# Reading a nanobody interface with acetolactate synthase

The target was acetolactate synthase from the Telluria group.

Target sequence, possibly one domain of the enzyme: MNTEQRTFRLRLDRCSAMDAAEAVLATLRRGGVQLHAMRMAPGVHGMNLDLDVAAEGEDALVLARMRLCNLIGVLKIRVQSRAYAPI

Starting nanobody, numbered sequentially rather than by an antibody scheme: EVQLVESGGGLVQPGRSLTLSCAASGFTVSTAVMGWYRQAPGKQRELVAAIFGGRTYYADSVKGRFTISRDNAKNSIYLQMNSLRPEDTALYYCAREGLDSGGDLGAYWGQGTQVTVSS

Folding the sequences together gives this model.
């Protein structure tokens, strides 16, 4: 039983960023993904949303990523595939 | 070049079975995170099944009826669909989770294969 940690770096559509962020958080919660930190700020190409997440086992994080890529308003996802990295 | 070609869809009666196939080229399926998605008319695309490493995932709506599998020699994945119901009617897509340079997550999609379940 291994706790896995990742940083999900998302780009959200600027006009729907609040709705998209809500859907992202709901998806993570229903998938058993723990939220350790959240950072949201405007970017050049939309709204940036960075999430430091953890889950029991890699499977939960893989499934979360596959579900997030289908959400309306999520334009791009980048994943740091190793342990949490400080700012 | 990454290509995914789905096949095996068709018109079937409720309670029957179909096997979908996805032939992959440009990458090795055994080292990839692969899945089947479906999209019914007027609905959002949903993840149906996934295979990664030695593990599988199924949506609750298909668990016990559908089985995802992989054939590394043919570089292909399959979806065995048993006890089909009208609500399984959809365009089925094979997909690979993709990370590009810099860790960006995307999915590579095939063109889809239609499954229609009706009397």

Nothing was measured at the bench; every structure and binding effect here is a computational prediction.

## CDR2 and CDR3 beside the target's charged residues

With Phe52Leu and Arg55Leu, the first candidate was predicted to grip the target worse than the starting design. Originally, Phe52 in CDR2 lay against the target's helical residues Asp59, Val62 and Leu63, while binder Arg55 formed a salt bridge with Asp59. The leucines removed both an aromatic ring and a positive charge. Either loss could have mattered, and the candidate could not be placed reliably on the target.

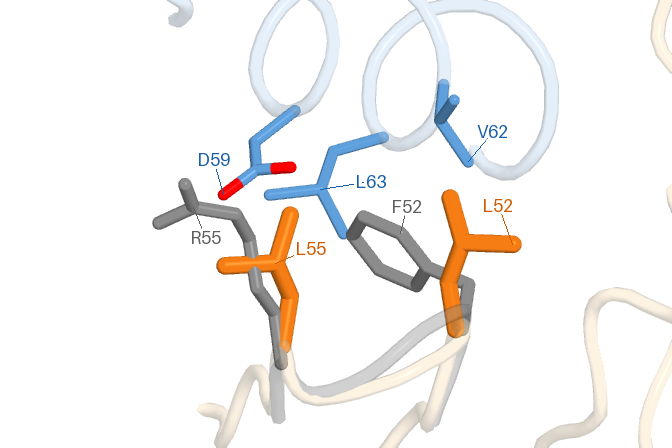
Phe52Leu and Arg55Leu overlaid on the earlier pose, with old side chains gray, new ones orange, and target Asp59, Val62 and Leu63 blue. Dashes in these pictures mark polar contacts in a single prediction; the text follows the consensus of the predictions, so the two can differ.

Predicted engagement of the target by the Glu97His and Asp104Gly candidate waned. In the starting design these CDR3 acids formed salt bridges, Glu97 with target Arg65 and Asp104 with target Lys76. Histidine is mostly neutral and glycine has no side chain, so lost charge pairing was a plausible cause, although no dependable pose was available to confirm it.

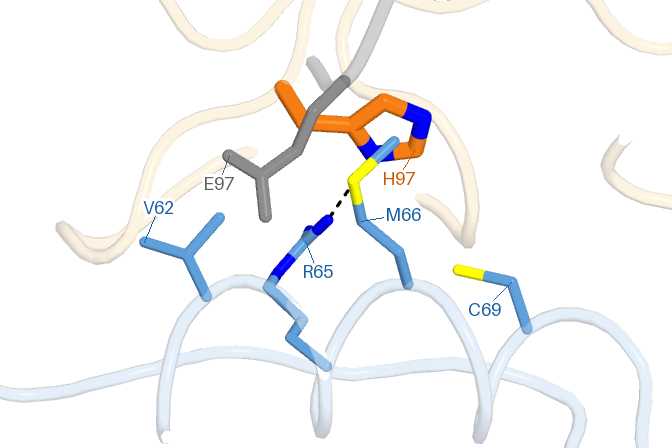
Glu97His with target Val62, Arg65, Met66 and Cys69.

For Asp104Tyr with Leu105Lys, the computed verdict was a roughly equivalent binder, and the starting design remained the current lead. Binder Leu105 had rested against target Arg65 and Ile77, sharing a backbone hydrogen bond with the latter. Putting a charge there while removing the acid that paired with target Lys76 might have seemed costly. The candidate's placement was uncertain, and the contacts did not explain the tie.

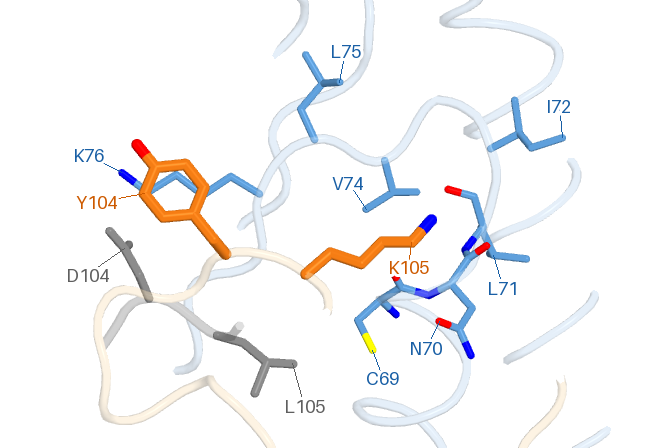
Asp104Tyr and Leu105Lys overlaid on the earlier pose, with target residues including Cys69, Asn70 and Lys76.

With Arg55Asp and Gly103Ala, the binder was expected to grip the target worse. Binder Gly103 had only grazed target Arg78, whereas Arg55 had paired with target Asp59. Reversing that charge would set two acids side by side, a likely source of repulsion. Alanine might also have restricted the CDR3 backbone, but the candidate gave no trustworthy pose in which to check either idea.

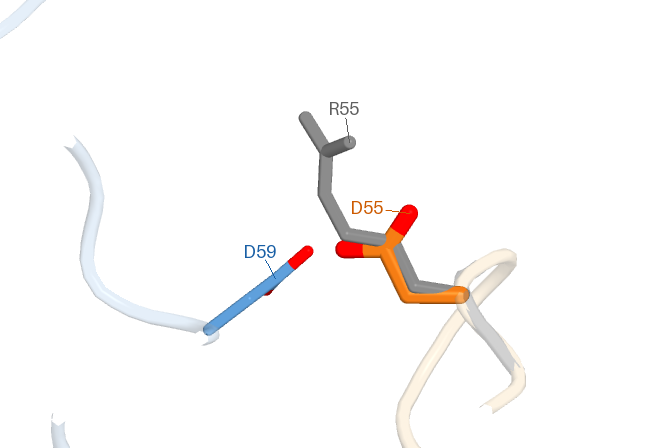
Arg55Asp overlaid on the earlier pose beside target Asp59.

Modelled engagement of the target by the Asp104Glu candidate intensified, making it the current lead. Glutamate kept the packing and salt bridge with target Lys76 on a side chain one carbon longer, and the binder shifted. Framework Leu47 gained contact with target Cys69 and a backbone hydrogen bond to Asn70. Target Met66 met binder Tyr57 but lost its contacts with binder Val33 and Tyr37. The extra reach may have let the charge pair survive in a better overall seating.

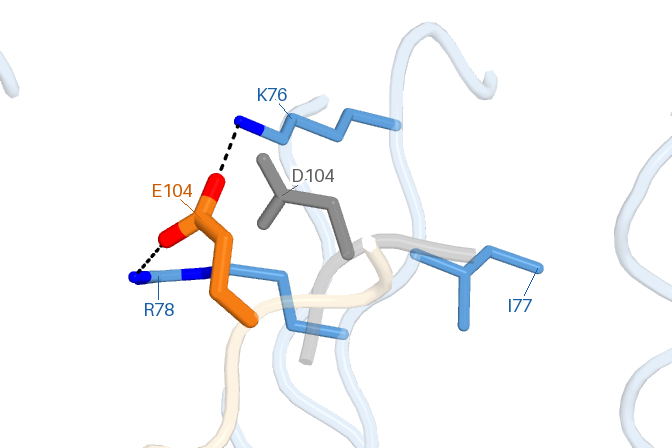
Asp104Glu with target Lys76, Ile77 and Arg78.

For Arg55Val, made on this Glu104 lead, the predicted verdict was a severely impaired binder. In the lead, Arg55 lay against target Asp59 without a salt bridge; with valine, no reliable pose emerged. This single substitution showed that position 55 mattered even so, perhaps because a short, branched side chain offered neither arginine's reach nor its attraction to a nearby acid.

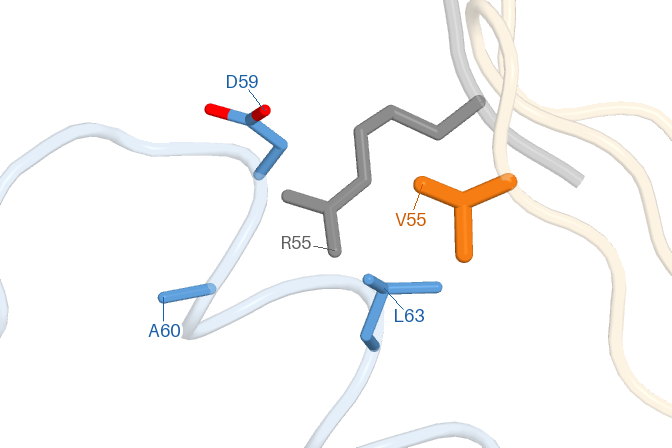
Arg55Val with target Asp59, Ala60 and Leu63.

With Arg55Gly and Glu104Asp, the binder was predicted to grip far worse than the current lead, and its position was unresolved. Glycine removed the side chain that had met target Asp59, while aspartate undid the lengthening opposite target Lys76. The two preceding candidates suggested that both changes could have contributed.

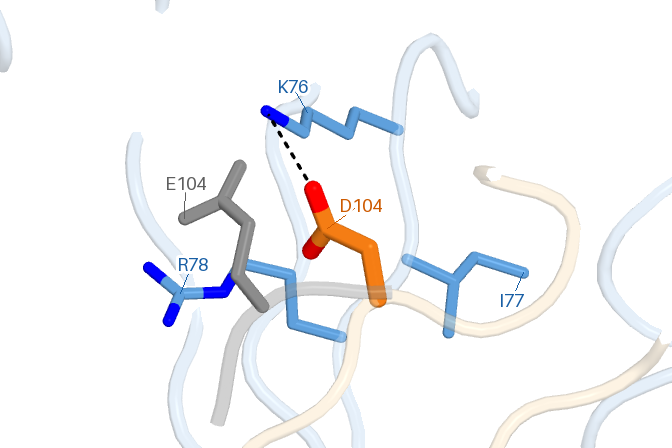
Glu104Asp with target Lys76, Ile77 and Arg78.

Computed engagement by the Arg55Phe and Glu97Asn candidate waned sharply. Phenylalanine offered bulk but no positive charge toward target Asp59, and neutral asparagine could not reproduce the salt bridge from binder Glu97 to target Arg65. Poorer charge matching was a reasonable inference, though the new contacts could not be established.

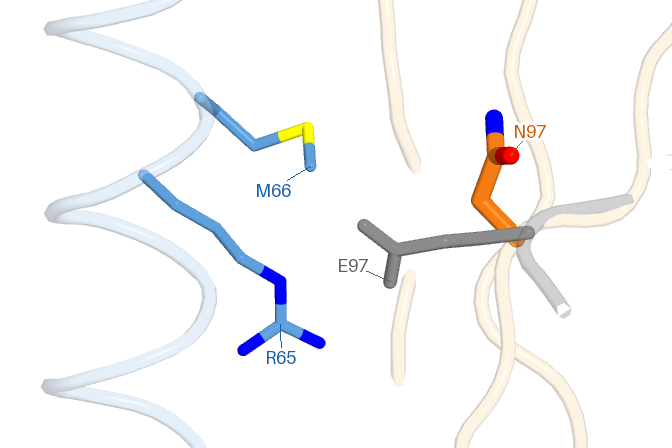
Glu97Asn overlaid on the earlier pose, with target Arg65 and Met66.

## CDR3 between helix and strand

For Leu105Tyr with Ala107Leu, the predicted verdict was a greatly improved binder, and both joined Glu104 in the current lead. Binder Leu105 had touched target Ile77. Tyr105 instead lay against Arg65 in the target's helix and Val79 in its strand, with a backbone hydrogen bond to Ile77. Binder Ala107 had lacked a lasting contact, whereas Leu107 reached target Cys69 and Asn70.

The binder shifted again. Its Val33 and Tyr37 regained contact with target Met66, and Tyr37 also met Asn70, while the contacts that binder Leu47 and Tyr57 had gained in the previous shift disappeared. The larger side chains probably filled the interface more completely, but neither could be credited alone.

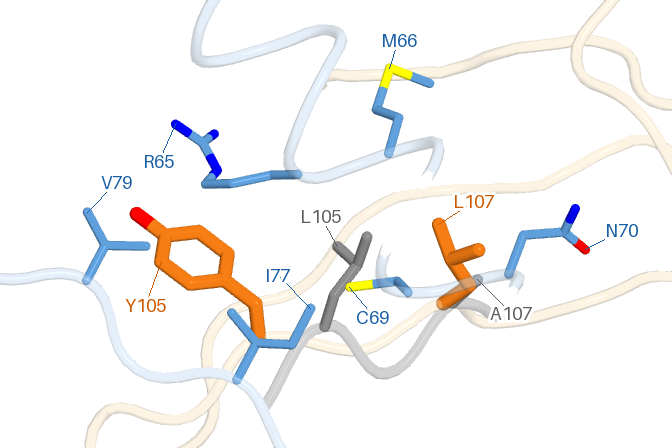
Leu105Tyr and Ala107Leu, with the old binder overlaid on the new pose, among target Arg65, Met66, Cys69, Asn70, Ile77 and Val79.

## CDR2 over the helix face

With Ala50Phe, the binder was modelled as gripping far worse than the current lead. Binder Ala50 had sat against target Met66, and phenylalanine touched Val62 and Leu63 as well. Elsewhere, binder Tyr37 gained packing on Met66 and binder Leu47 lost target Arg67. Touching more residues did not mean fitting better: the ring may have crowded a closely packed spot suited to a methyl group.

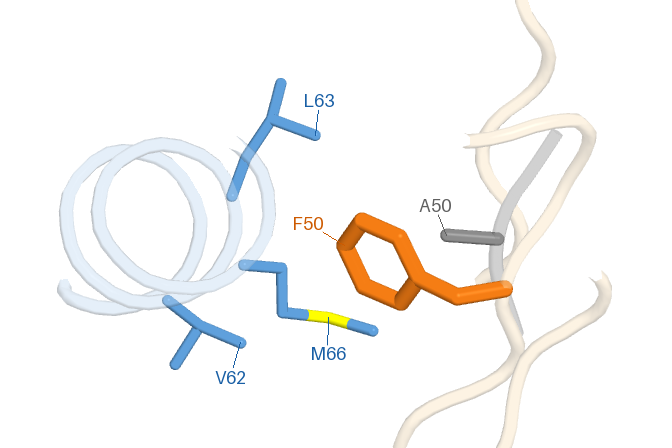
Ala50Phe with target Val62, Leu63 and Met66.

Predicted engagement by the Ala50Ile and Arg55Tyr candidate fell steeply. Ile50 touched target Leu63 as well as Met66, and Tyr55 stayed against target Asp59 but lacked the salt bridge that arginine made in this lead. In the framework, Arg45 lost packing on target Asn70, and Leu47 lost target Met66 and Arg67. Bulk at position 50 may again have held the framework away, though its effect could not be separated from the lost charge.

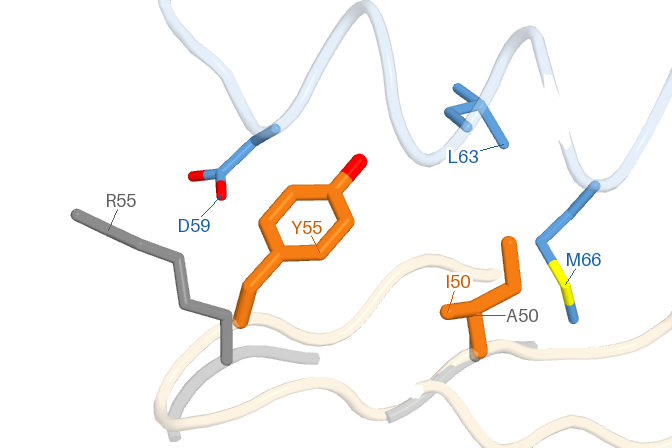
Ala50Ile and Arg55Tyr with target Asp59, Leu63 and Met66.

## The three loops along the strand and helix

For Glu104Arg with Tyr105Asn, the computed verdict was a severely impaired binder. In the current lead, Glu104 formed salt bridges with target Arg11, Lys76 and Arg78; Arg104 found no steady partner. Asn105 gave up tyrosine's contacts and only brushed target Cys69, Val74 and Leu75. The binder moved, and its Gly102 lost a backbone hydrogen bond to target Arg78. Repulsion from the basic patch and lost aromatic packing could both have loosened CDR3.

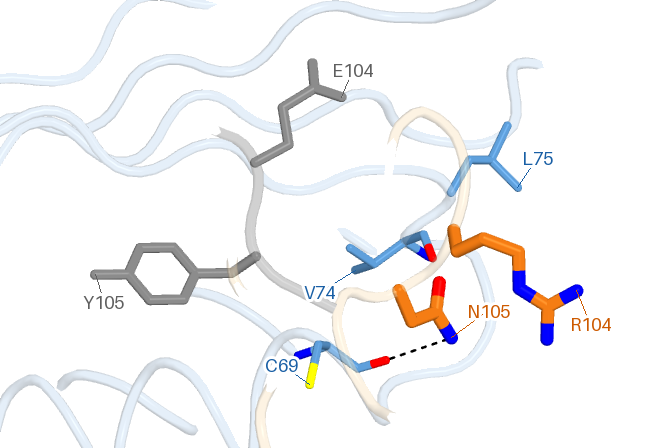
Glu104Arg and Tyr105Asn, with the old binder overlaid on the new pose, near target Cys69, Val74 and Leu75.

With Val33Pro, the binder was predicted to grip about the same, and the substitution was not carried forward. Proline in CDR1 touched target Val62 and Met66 just as valine had. Binder Glu97 gained contact with Met66, while Glu104 lost its salt bridge to target Lys76. Either compact, nonpolar side chain seemed adequate for this patch.

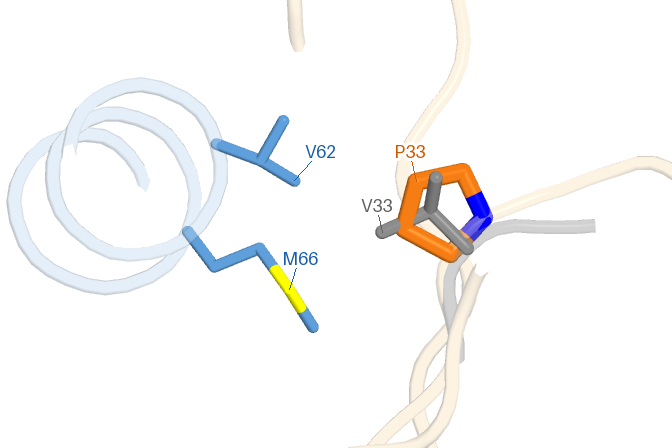
Val33Pro with target Val62 and Met66.

Modelled engagement by the Leu107Asp candidate waned greatly. Leucine had lain against target Cys69 and Asn70, but aspartate held no stable contact. As the binder shifted, its Val33 and Tyr37 lost contacts with target Met66, and Tyr37 left Asn70. New contacts from binder Gln44 to target Val74, and from binder Leu47 to Cys69 and Asn70, did not compensate. Burying a charge without a partner is costly, which probably explained the preference for leucine.

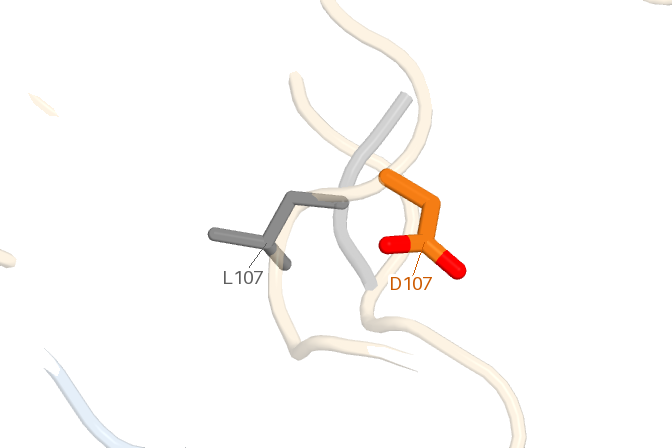
Leu107Asp, with the old binder overlaid on the new pose.

For Tyr57Glu with Tyr105Thr, the predicted verdict was a much poorer binder, with no dependable placement. Binder Tyr57 had touched target Leu63 and hydrogen-bonded to Arg67, while Tyr105 had spanned target Arg65 and Val79. Both substitutions removed broad aromatic surfaces, and glutamate may also have brought an unwelcome charge near target Asp59.

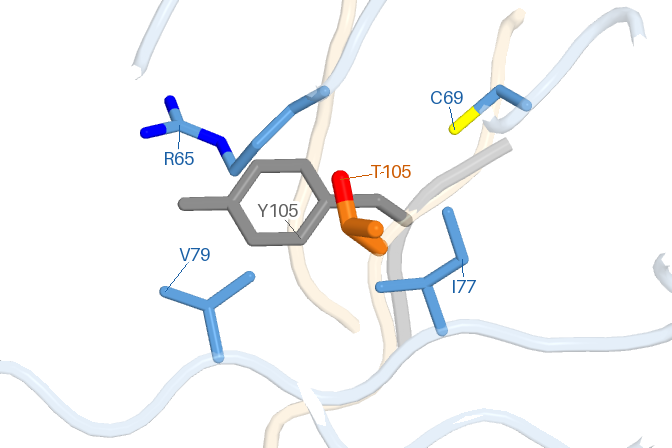
Tyr105Thr with target Arg65, Cys69, Ile77 and Val79.

With Arg55Asp and Tyr105Leu, the binder was expected to grip far worse. Aspartate replaced the partner of target Asp59 with a like charge, and leucine removed the ring that had lain against target Arg65 and Val79. Both were plausible costs, but the candidate's pose was too uncertain to show what took the place of those contacts.

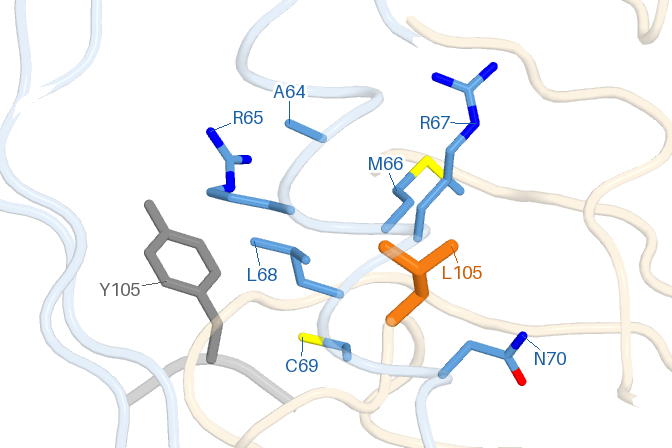
Tyr105Leu overlaid on the earlier pose, with target residues Ala64 through Asn70.

Predicted engagement by the Phe52Ile and Glu104Asp candidate intensified, and it became the current lead. Ile52 kept phenylalanine's contacts with target Asp59, Val62 and Leu63. Asp104 retained salt bridges to target Lys76 and Arg78 but not Arg11, and binder Glu97 gained packing on target Met66. These contacts did not clearly explain the gain. Glutamate had earlier outranked aspartate, so either isoleucine outweighed a cost at 104 or the altered CDR3 had changed which acid fitted best.

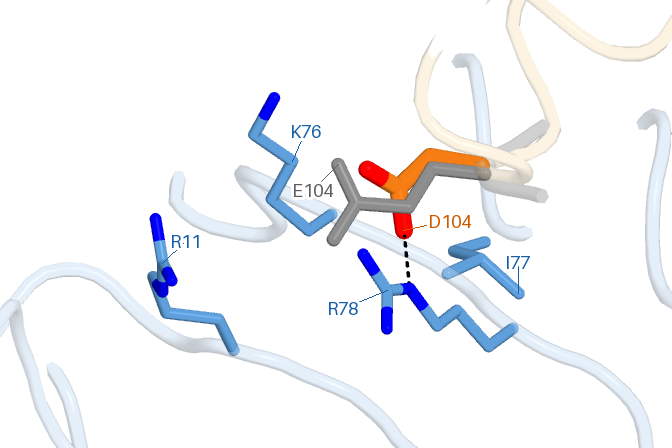
Glu104Asp with target Arg11, Lys76, Ile77 and Arg78.

## The whole interface

That candidate was the best overall, predicted to bind far better than the start. It carried Phe52Ile, Leu105Tyr and Ala107Leu, with position 104 back at aspartate.

Final sequence: EVQLVESGGGLVQPGRSLTLSCAASGFTVSTAVMGWYRQAPGKQRELVAAIIGGRTYYADSVKGRFTISRDNAKNSIYLQMNSLRPEDTALYYCAREGLDSGGDYGLYWGQGTQVTVSS

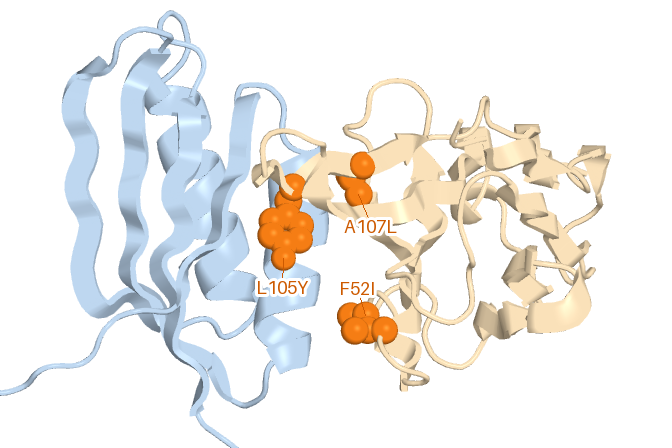
The final complex, with the target pale blue, the binder pale orange and side chains that differ from the start as orange spheres.

Along the target's helix, the predictions favored close nonpolar packing: valine or proline at binder position 33, a small alanine at 50, and a hydrophobic residue at 52, isoleucine in the best design. Binder Tyr57 and framework Tyr37, Arg45 and Leu47 completed that surface, though none was varied alone. In CDR3, the favored pair was an aromatic Tyr105 across target Arg65 and Val79 and a hydrophobic Leu107 against target Cys69 and Asn70.

Around this packing, the predictions favored complementary charges: binder Arg55 toward target Asp59, an acid at 104 toward target Lys76 and Arg78, and, on the evidence of paired substitutions only, Glu97 toward target Arg65. They disfavored bulk at 50, every tested replacement of Arg55 and an acid at 107, along with combinations that put arginine at 104 or a small polar residue at 105.